# Side-chain swaps in a minibinder against 5-hydroxyisourate hydrolase

The target was 5-hydroxyisourate hydrolase from leotiomyceta.

Target sequence: MSRDPITCHVLNTLTGTPAANLPVTLTLLSSPSSNTTTQNPTFTATTNADGRVANWSPSPATAGSSPSVPALLASLPASDSKTNWAVRFEVGPWYEAQGVESFWPEVEVKFTVKGRGKEGEGGWRHYHVPVLLGPWNYSTYRGS

Starting binder sequence: SSEKEYIKKELMKQWNNLRKLLDMSKRYYKEAGGGEIERRDLRDAMRHIKQQMAEAMREYHAQ

The predicted pose of the binder on its target:
Amino acid sequence: MSRDPITCHVLNTLTGTPAANLPVTLTLLSSPSSNTTTQNPTFTATTNADGRVANWSPSPATAGSSPSVPALLASLPASDSKTNWAVRFEVGPWYEAQGVESFWPEVEVKFTVKGRGKEGEGGWRHYHVPVLLGPWNYSTYRGS
Amino acid sequence: SSEKEYIKKELMKQWNNLRKLLDMSKRYYKEAGGGEIERRDLRDAMRHIKQQMAEAMREYHAQ
Repeated sequence: MSRDPITCHVLNTLTGTPAANLPVTLTLLSSPSSNTTTQNPTFTATTNADGRVANWSPSPATAGSSPSVPALLASLPASDSKTNWAVRFEVGPWYEAQGVESFWPEVEVKFTVKGRGKEGEGGWRHYHVPVLLGPWNYSTYRGS
Repeated sequence: SSEKEYIKKELMKQWNNLRKLLDMSKRYYKEAGGGEIERRDLRDAMRHIKQQMAEAMREYHAQ
């Protein structure tokens, strides 16, 4: 399996199609590791033609010294370690580029991940964040 | 009232667009090429879309 342990999928309710080429940022908000007061590791991606992000790249601001998302999770101290994350979708500029006024400047979804991303350890299950996106409403849920 | 009429119109638009997404998800599910991860994701998406459609219809009738 080549996808990262955290993924997302965005469908555009305005058009009834996937939300392709949408910029997305993933941020680690808190961790049991000691370095939570000065920097939050940040990762970027752009949704593909199907509206999906399967893999993240370290943000340019933290590139070179930041581990990948899988490596970051694998380094957690215990199989039941909890981390809090935010995934931020840049929907305002994305809709505006299409001539659509968006009520949202961005949409950000926060969620908790339990575990180190290793199949068969501690009941690990993949974390997926699907979004039904519109310029005036959205909904989300924990996916598969 | 004209406000209620506007709200009902917007709810029906939302319902119709959700129906388009449901139809698209059904097609992708049939055409997925057998990937169990993608099929499971699409099943979850279809379930969620149906829930949102039902909510829009309930709000429509509550106006």

All structures and the effects of all swaps were computational predictions, not measurements.

## 1. Position 44

Swapping binder aspartate 44 to phenylalanine was predicted to give the target a far looser partner. Asp44, in helix 2, had hydrogen-bonded to target Ser144, which a phenyl ring cannot do. The variant could not be placed reliably, and the starting design remained the template for further swaps.

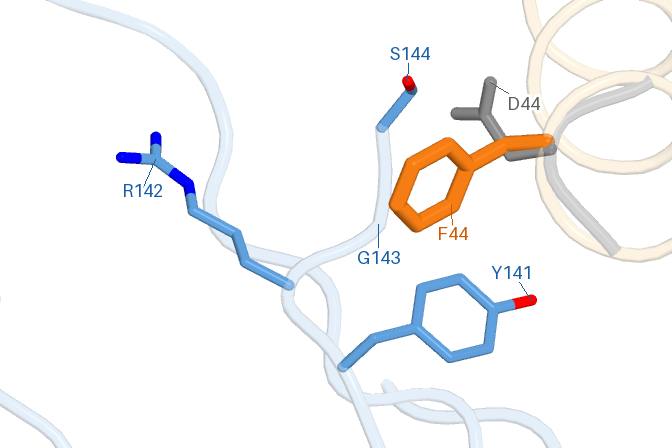
Aspartate 44 (gray) to phenylalanine (orange), overlaid on the template's pose, with target Tyr141 through Ser144 in blue. Dashes in these pictures mark polar contacts in a single prediction; the description keeps to bonds found in a majority of the models.

## 2. Position 52

With glutamine 52 changed to histidine, modelled binding was severely compromised. Gln52, in helix 2, had only grazed target Leu132 and Ser139, and the variant had no dependable binding geometry. Such light contacts did not explain so large a loss.

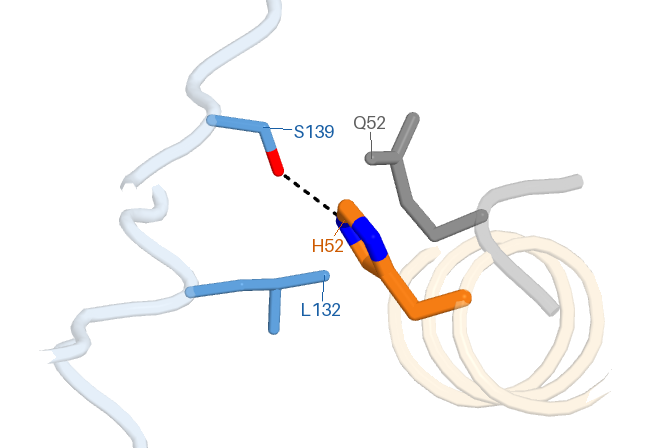
Glutamine 52 to histidine, beside target Leu132 and Ser139.

## 3. Position 18

Changed from leucine 18 to methionine, the binder was expected to bind more strongly. Leu18, in helix 1, had scarcely reached target Thr13 and Leu132, whereas methionine rested against both, perhaps because it is longer and more flexible. Binder Asn17 and Gln52 also gained packing, although binder Asp41 lost a hydrogen bond to target His9. This variant became the template.

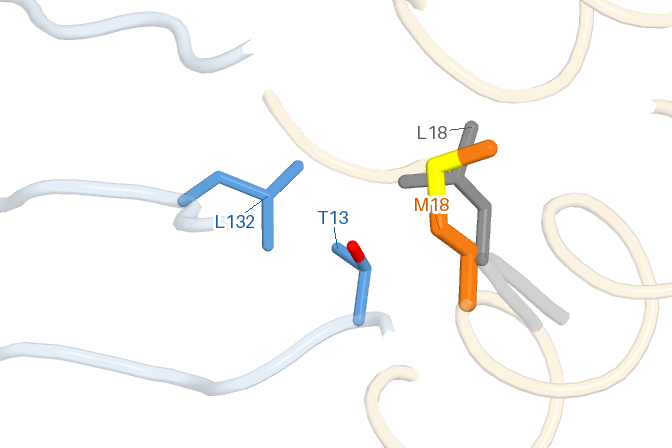
Leucine 18 to methionine, with target Thr13 and Leu132.

## 4. Positions 41 and 52

Swaps of aspartate 41 to tyrosine and glutamine 52 to tyrosine modified helix 2, and predicted affinity fell steeply. Asp41 had formed a salt bridge with target Arg52 and a hydrogen bond with target His128, while binder Gln52 lay against target Leu132. No trustworthy complex emerged, and neither swap could be blamed alone.

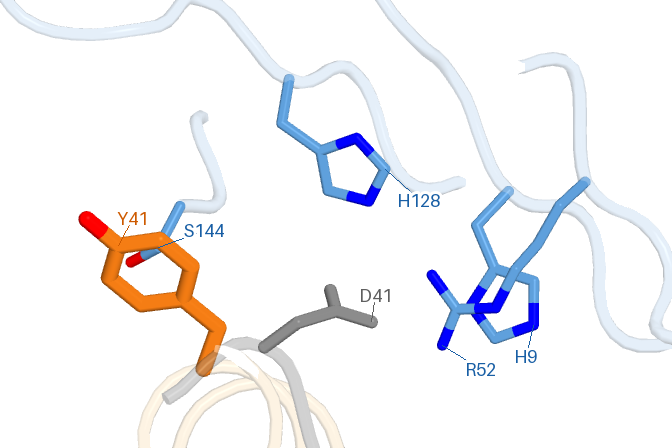
Aspartate 41 to tyrosine, overlaid on the template's pose near target His9, Arg52, His128 and Ser144.

## 5. Positions 28 and 37

Swapping tyrosine 28 to glutamate and isoleucine 37 to arginine gave the target a far tighter predicted partner. In helix 1, Tyr28 had brushed target Asp50, and Glu28 now put a like charge near it. In helix 2, Arg37 kept isoleucine's packing against target Arg3, again bringing like charges together. These normally repulsive pairings did not explain the gain. Both swaps entered the template.

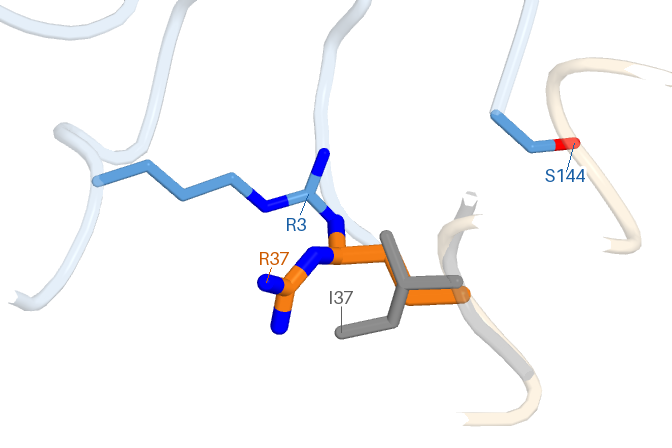
Isoleucine 37 to arginine, near target Arg3 and Ser144.

## 6. Positions 41 and 48

With aspartate 41 changed to arginine and histidine 48 to phenylalanine, computed binding was badly compromised. Arg41 gave up the salt bridge to target Arg52 and approached the positive target Arg3, though it hydrogen-bonded to target Thr7 and Ser144. Further along helix 2, Phe48 preserved histidine's packing against target Leu132 and Tyr141 but lost its hydrogen bond to target Ser139. The charge reversal, the missing bond or both may have outweighed new salt bridges from binder Glu38.

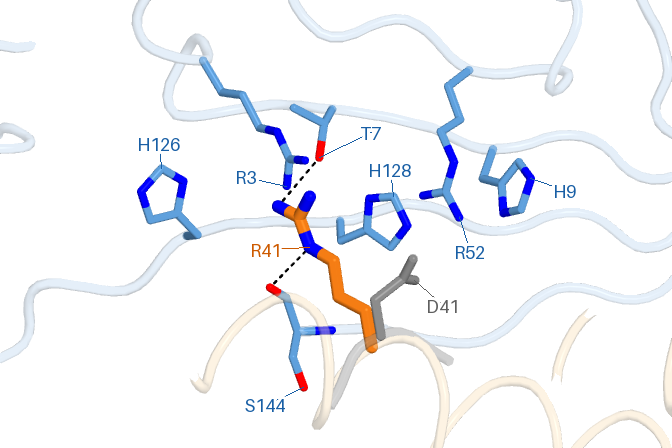
Aspartate 41 to arginine, among target Arg3, Thr7, Arg52, His128 and Ser144.

## 7. Position 41

Changed from aspartate 41 to lysine, the binder was predicted to bind less strongly. Lys41 lay against target His128 and Ser144, but lost aspartate's salt bridge and hydrogen bond and sat close to target Arg3. This single swap suggested that positive charge here suited the neighbouring target arginines poorly.

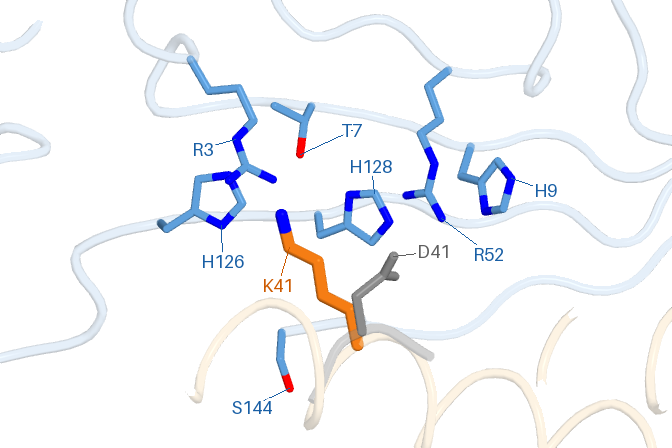
Aspartate 41 to lysine, among target Arg3, Arg52, His128 and Ser144.

## 8. Positions 18 and 35

Swaps of methionine 18 to leucine and glycine 35 to aspartate were combined, and predicted affinity rose. The restored Leu18 touched target Leu132, whereas the template's Met18 had touched target Thr13. In the binder's loop, Gly35 had lacked a steady partner, but Asp35 formed a salt bridge with target Arg3. Binder Glu28 and Glu38 also paired with target Arg52, as binder Asp41 lost its bonds to target Arg52 and His128.

Because methionine had outperformed leucine in step 3, the added acid was the likelier source of the gain, although it was never tested alone. Both swaps were carried into the template.

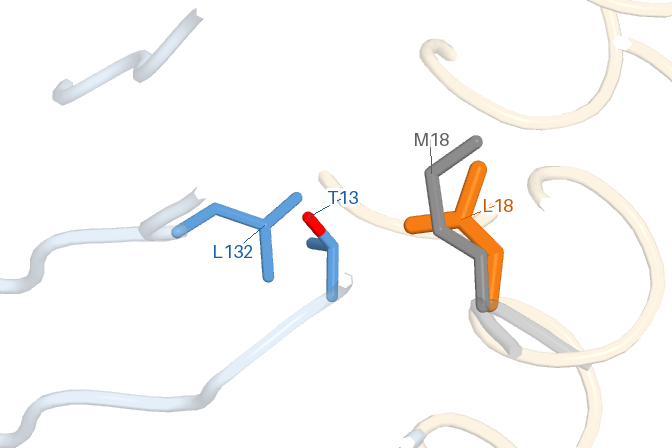
Methionine 18 to leucine, with target Thr13 and Leu132.

## 9. Positions 37 and 41

Swapping arginine 37 to isoleucine and aspartate 41 to tyrosine was predicted to leave the target an about equally tight partner. Ile37 still leaned on target Arg3 and His126, shedding both the like-charge pairing and a hydrogen bond to the backbone of target Asp4. Tyr41 kept aspartate's contacts with target His126 and His128 and added a bond to the His126 backbone. Position 41 may have depended less on its charge once other acids engaged target Arg52. The template was retained.

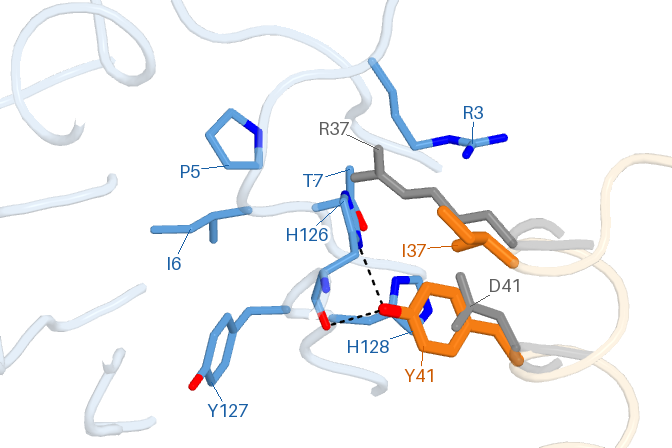
Arginine 37 to isoleucine and aspartate 41 to tyrosine, near target Arg3, His126 and His128.

## 10. Positions 14 and 41

With glutamine 14 and aspartate 41 both changed to tyrosine, modelled binding was essentially untouched. Tyr14, in helix 1, settled against target Thr13, which glutamine had only skimmed, and Tyr41 again bonded to target His126. Binder Ile49 lost contact with target Leu132, so gains and losses may have cancelled. Neither swap was kept.

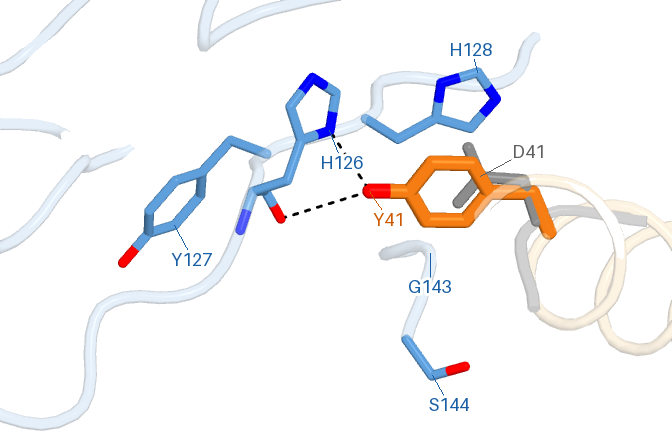
Aspartate 41 to tyrosine, near target His126, Tyr127 and His128.

## 11. Position 21

Changed from leucine 21 to tyrosine, the binder was expected to bind far less strongly. Leu21, in helix 1, had nestled among target Leu11, Thr13, Gly16 and Thr17. Tyrosine added hydrogen bonds to the target backbone but lost the Thr13 contact, and binder Met24 parted from target Pro18. The larger ring probably disturbed a close fit that the new bonds could not replace.

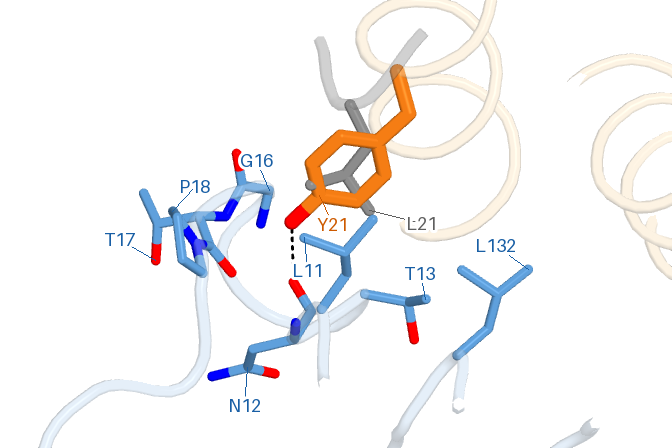
Leucine 21 to tyrosine, among target Leu11, Asn12, Thr13, Gly16, Thr17 and Pro18.

## 12. Positions 21 and 45

Swaps of leucine 21 to aspartate and alanine 45 to tyrosine modified both helices, and computed affinity fell sharply. The backbone of Ala45 had hydrogen-bonded to target Tyr141. A charge in Leu21's snug site or crowding at position 45 could have been responsible, but the variant's placement was too uncertain to tell.

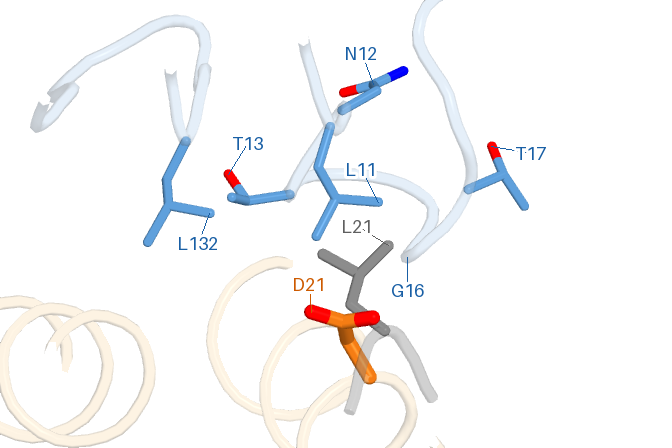
Leucine 21 to aspartate, with target Leu11, Thr13, Gly16 and Thr17.

## 13. Position 33

Swapping glycine 33 to glutamate gave the target a partner of roughly unchanged predicted affinity. Neither residue made lasting contact with the target from this loop position, suggesting that extra negative charge did little without a partner. The template stayed as it was.

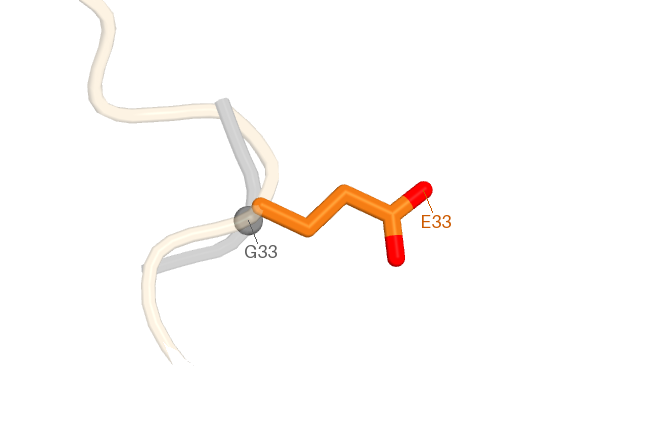
Glycine 33 to glutamate, with no target residue near enough to be drawn.

## 14. Positions 19 and 41

With arginine 19 changed to glutamine and aspartate 41 to tyrosine, predicted binding was compromised. Position 19, in helix 1, had no steady target contact before or after. Tyr41 now bonded to target His9 instead of His126, while binder Arg37 and Asp44 lost hydrogen bonds to the target backbone. Since Tyr41 had been tolerated in steps 9 and 10, an indirect effect of Gln19 was possible.

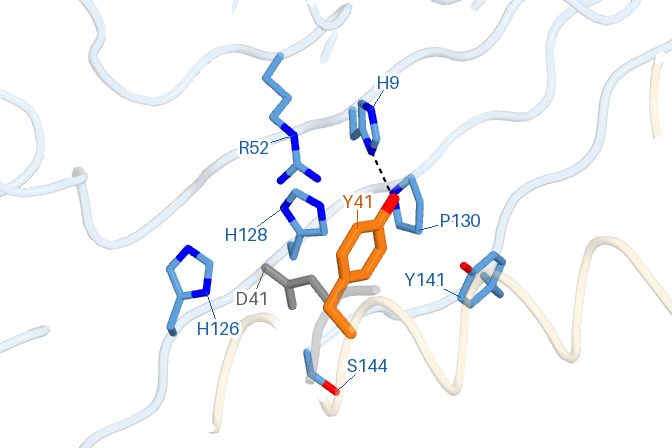
Aspartate 41 to tyrosine, near target His9, His126, His128 and Pro130.

## 15. Positions 38 and 44

Changed from glutamate 38 to tyrosine and from aspartate 44 to leucine, the binder was modelled to bind less strongly. In helix 2, Tyr38 hardly reached target Arg52, with which glutamate had formed a salt bridge. Leu44 stayed against target Gly143 but lacked aspartate's hydrogen bonds to target Ser144. Either polar loss could have contributed.

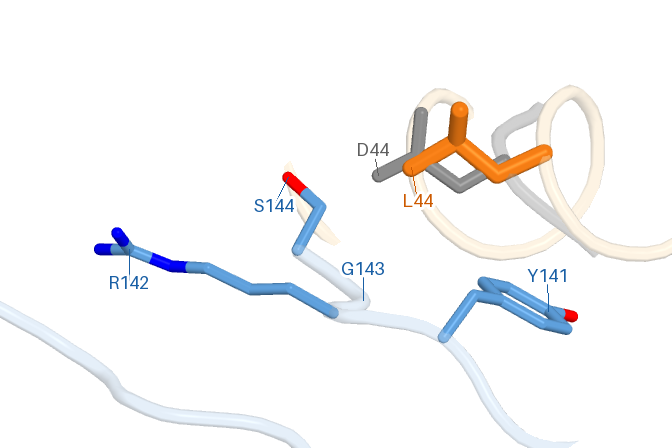
Aspartate 44 to leucine, beside target Tyr141 through Ser144.

## 16. Positions 14 and 41

Swaps of glutamine 14 to tyrosine and aspartate 41 to asparagine were combined, and predicted affinity held about steady. Tyr14 again met target Thr13. Asn41 remained against target His128 but lost the bond to target His126, further suggesting that this template did not need an acid there. Neither swap was adopted.

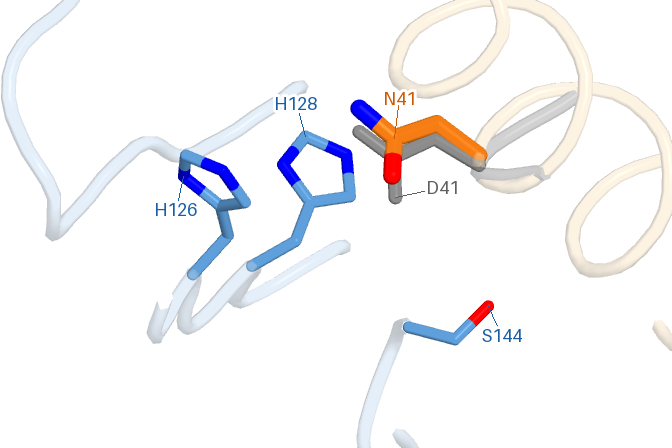
Aspartate 41 to asparagine, near target His126, His128 and Ser144.

## Final design and target preferences

The best design was the template from step 8, predicted to bind far better than the start. It differed by tyrosine 28 to glutamate, glycine 35 to aspartate and isoleucine 37 to arginine.

Final binder sequence: SSEKEYIKKELMKQWNNLRKLLDMSKREYKEAGGDERERRDLRDAMRHIKQQMAEAMREYHAQ

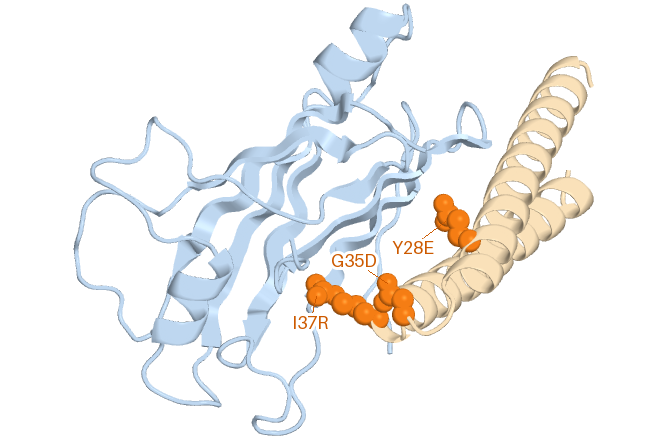
The final complex, with the target pale blue, the binder pale orange and side chains that differ from the start as orange spheres.

In helix 1, the predictions favored a compact hydrophobic leucine at position 21, fitted against target Leu11 and Thr13. Around it, binder Asn17 and Lys20 bonded to the target backbone, and nonpolar residues at 18 and 24 supplied packing. In helix 2, they favored keeping Asp44 for hydrogen bonds to target Ser144 and Gln52 beside target Leu132. Support for the binder's small Ala45 and hydrogen-bonding His48 came only from paired swaps.

Paired swaps also favored acids at binder positions 28, 35 and 38, facing target Arg3 and Arg52, with no separate benefit established for Arg37. With those acids present, position 41 could accept neutral polar residues in some combinations. The predictions argued against positive charge at 41, tyrosine and possibly aspartate at 21, hydrophobic replacements at 44, and histidine and possibly tyrosine at 52.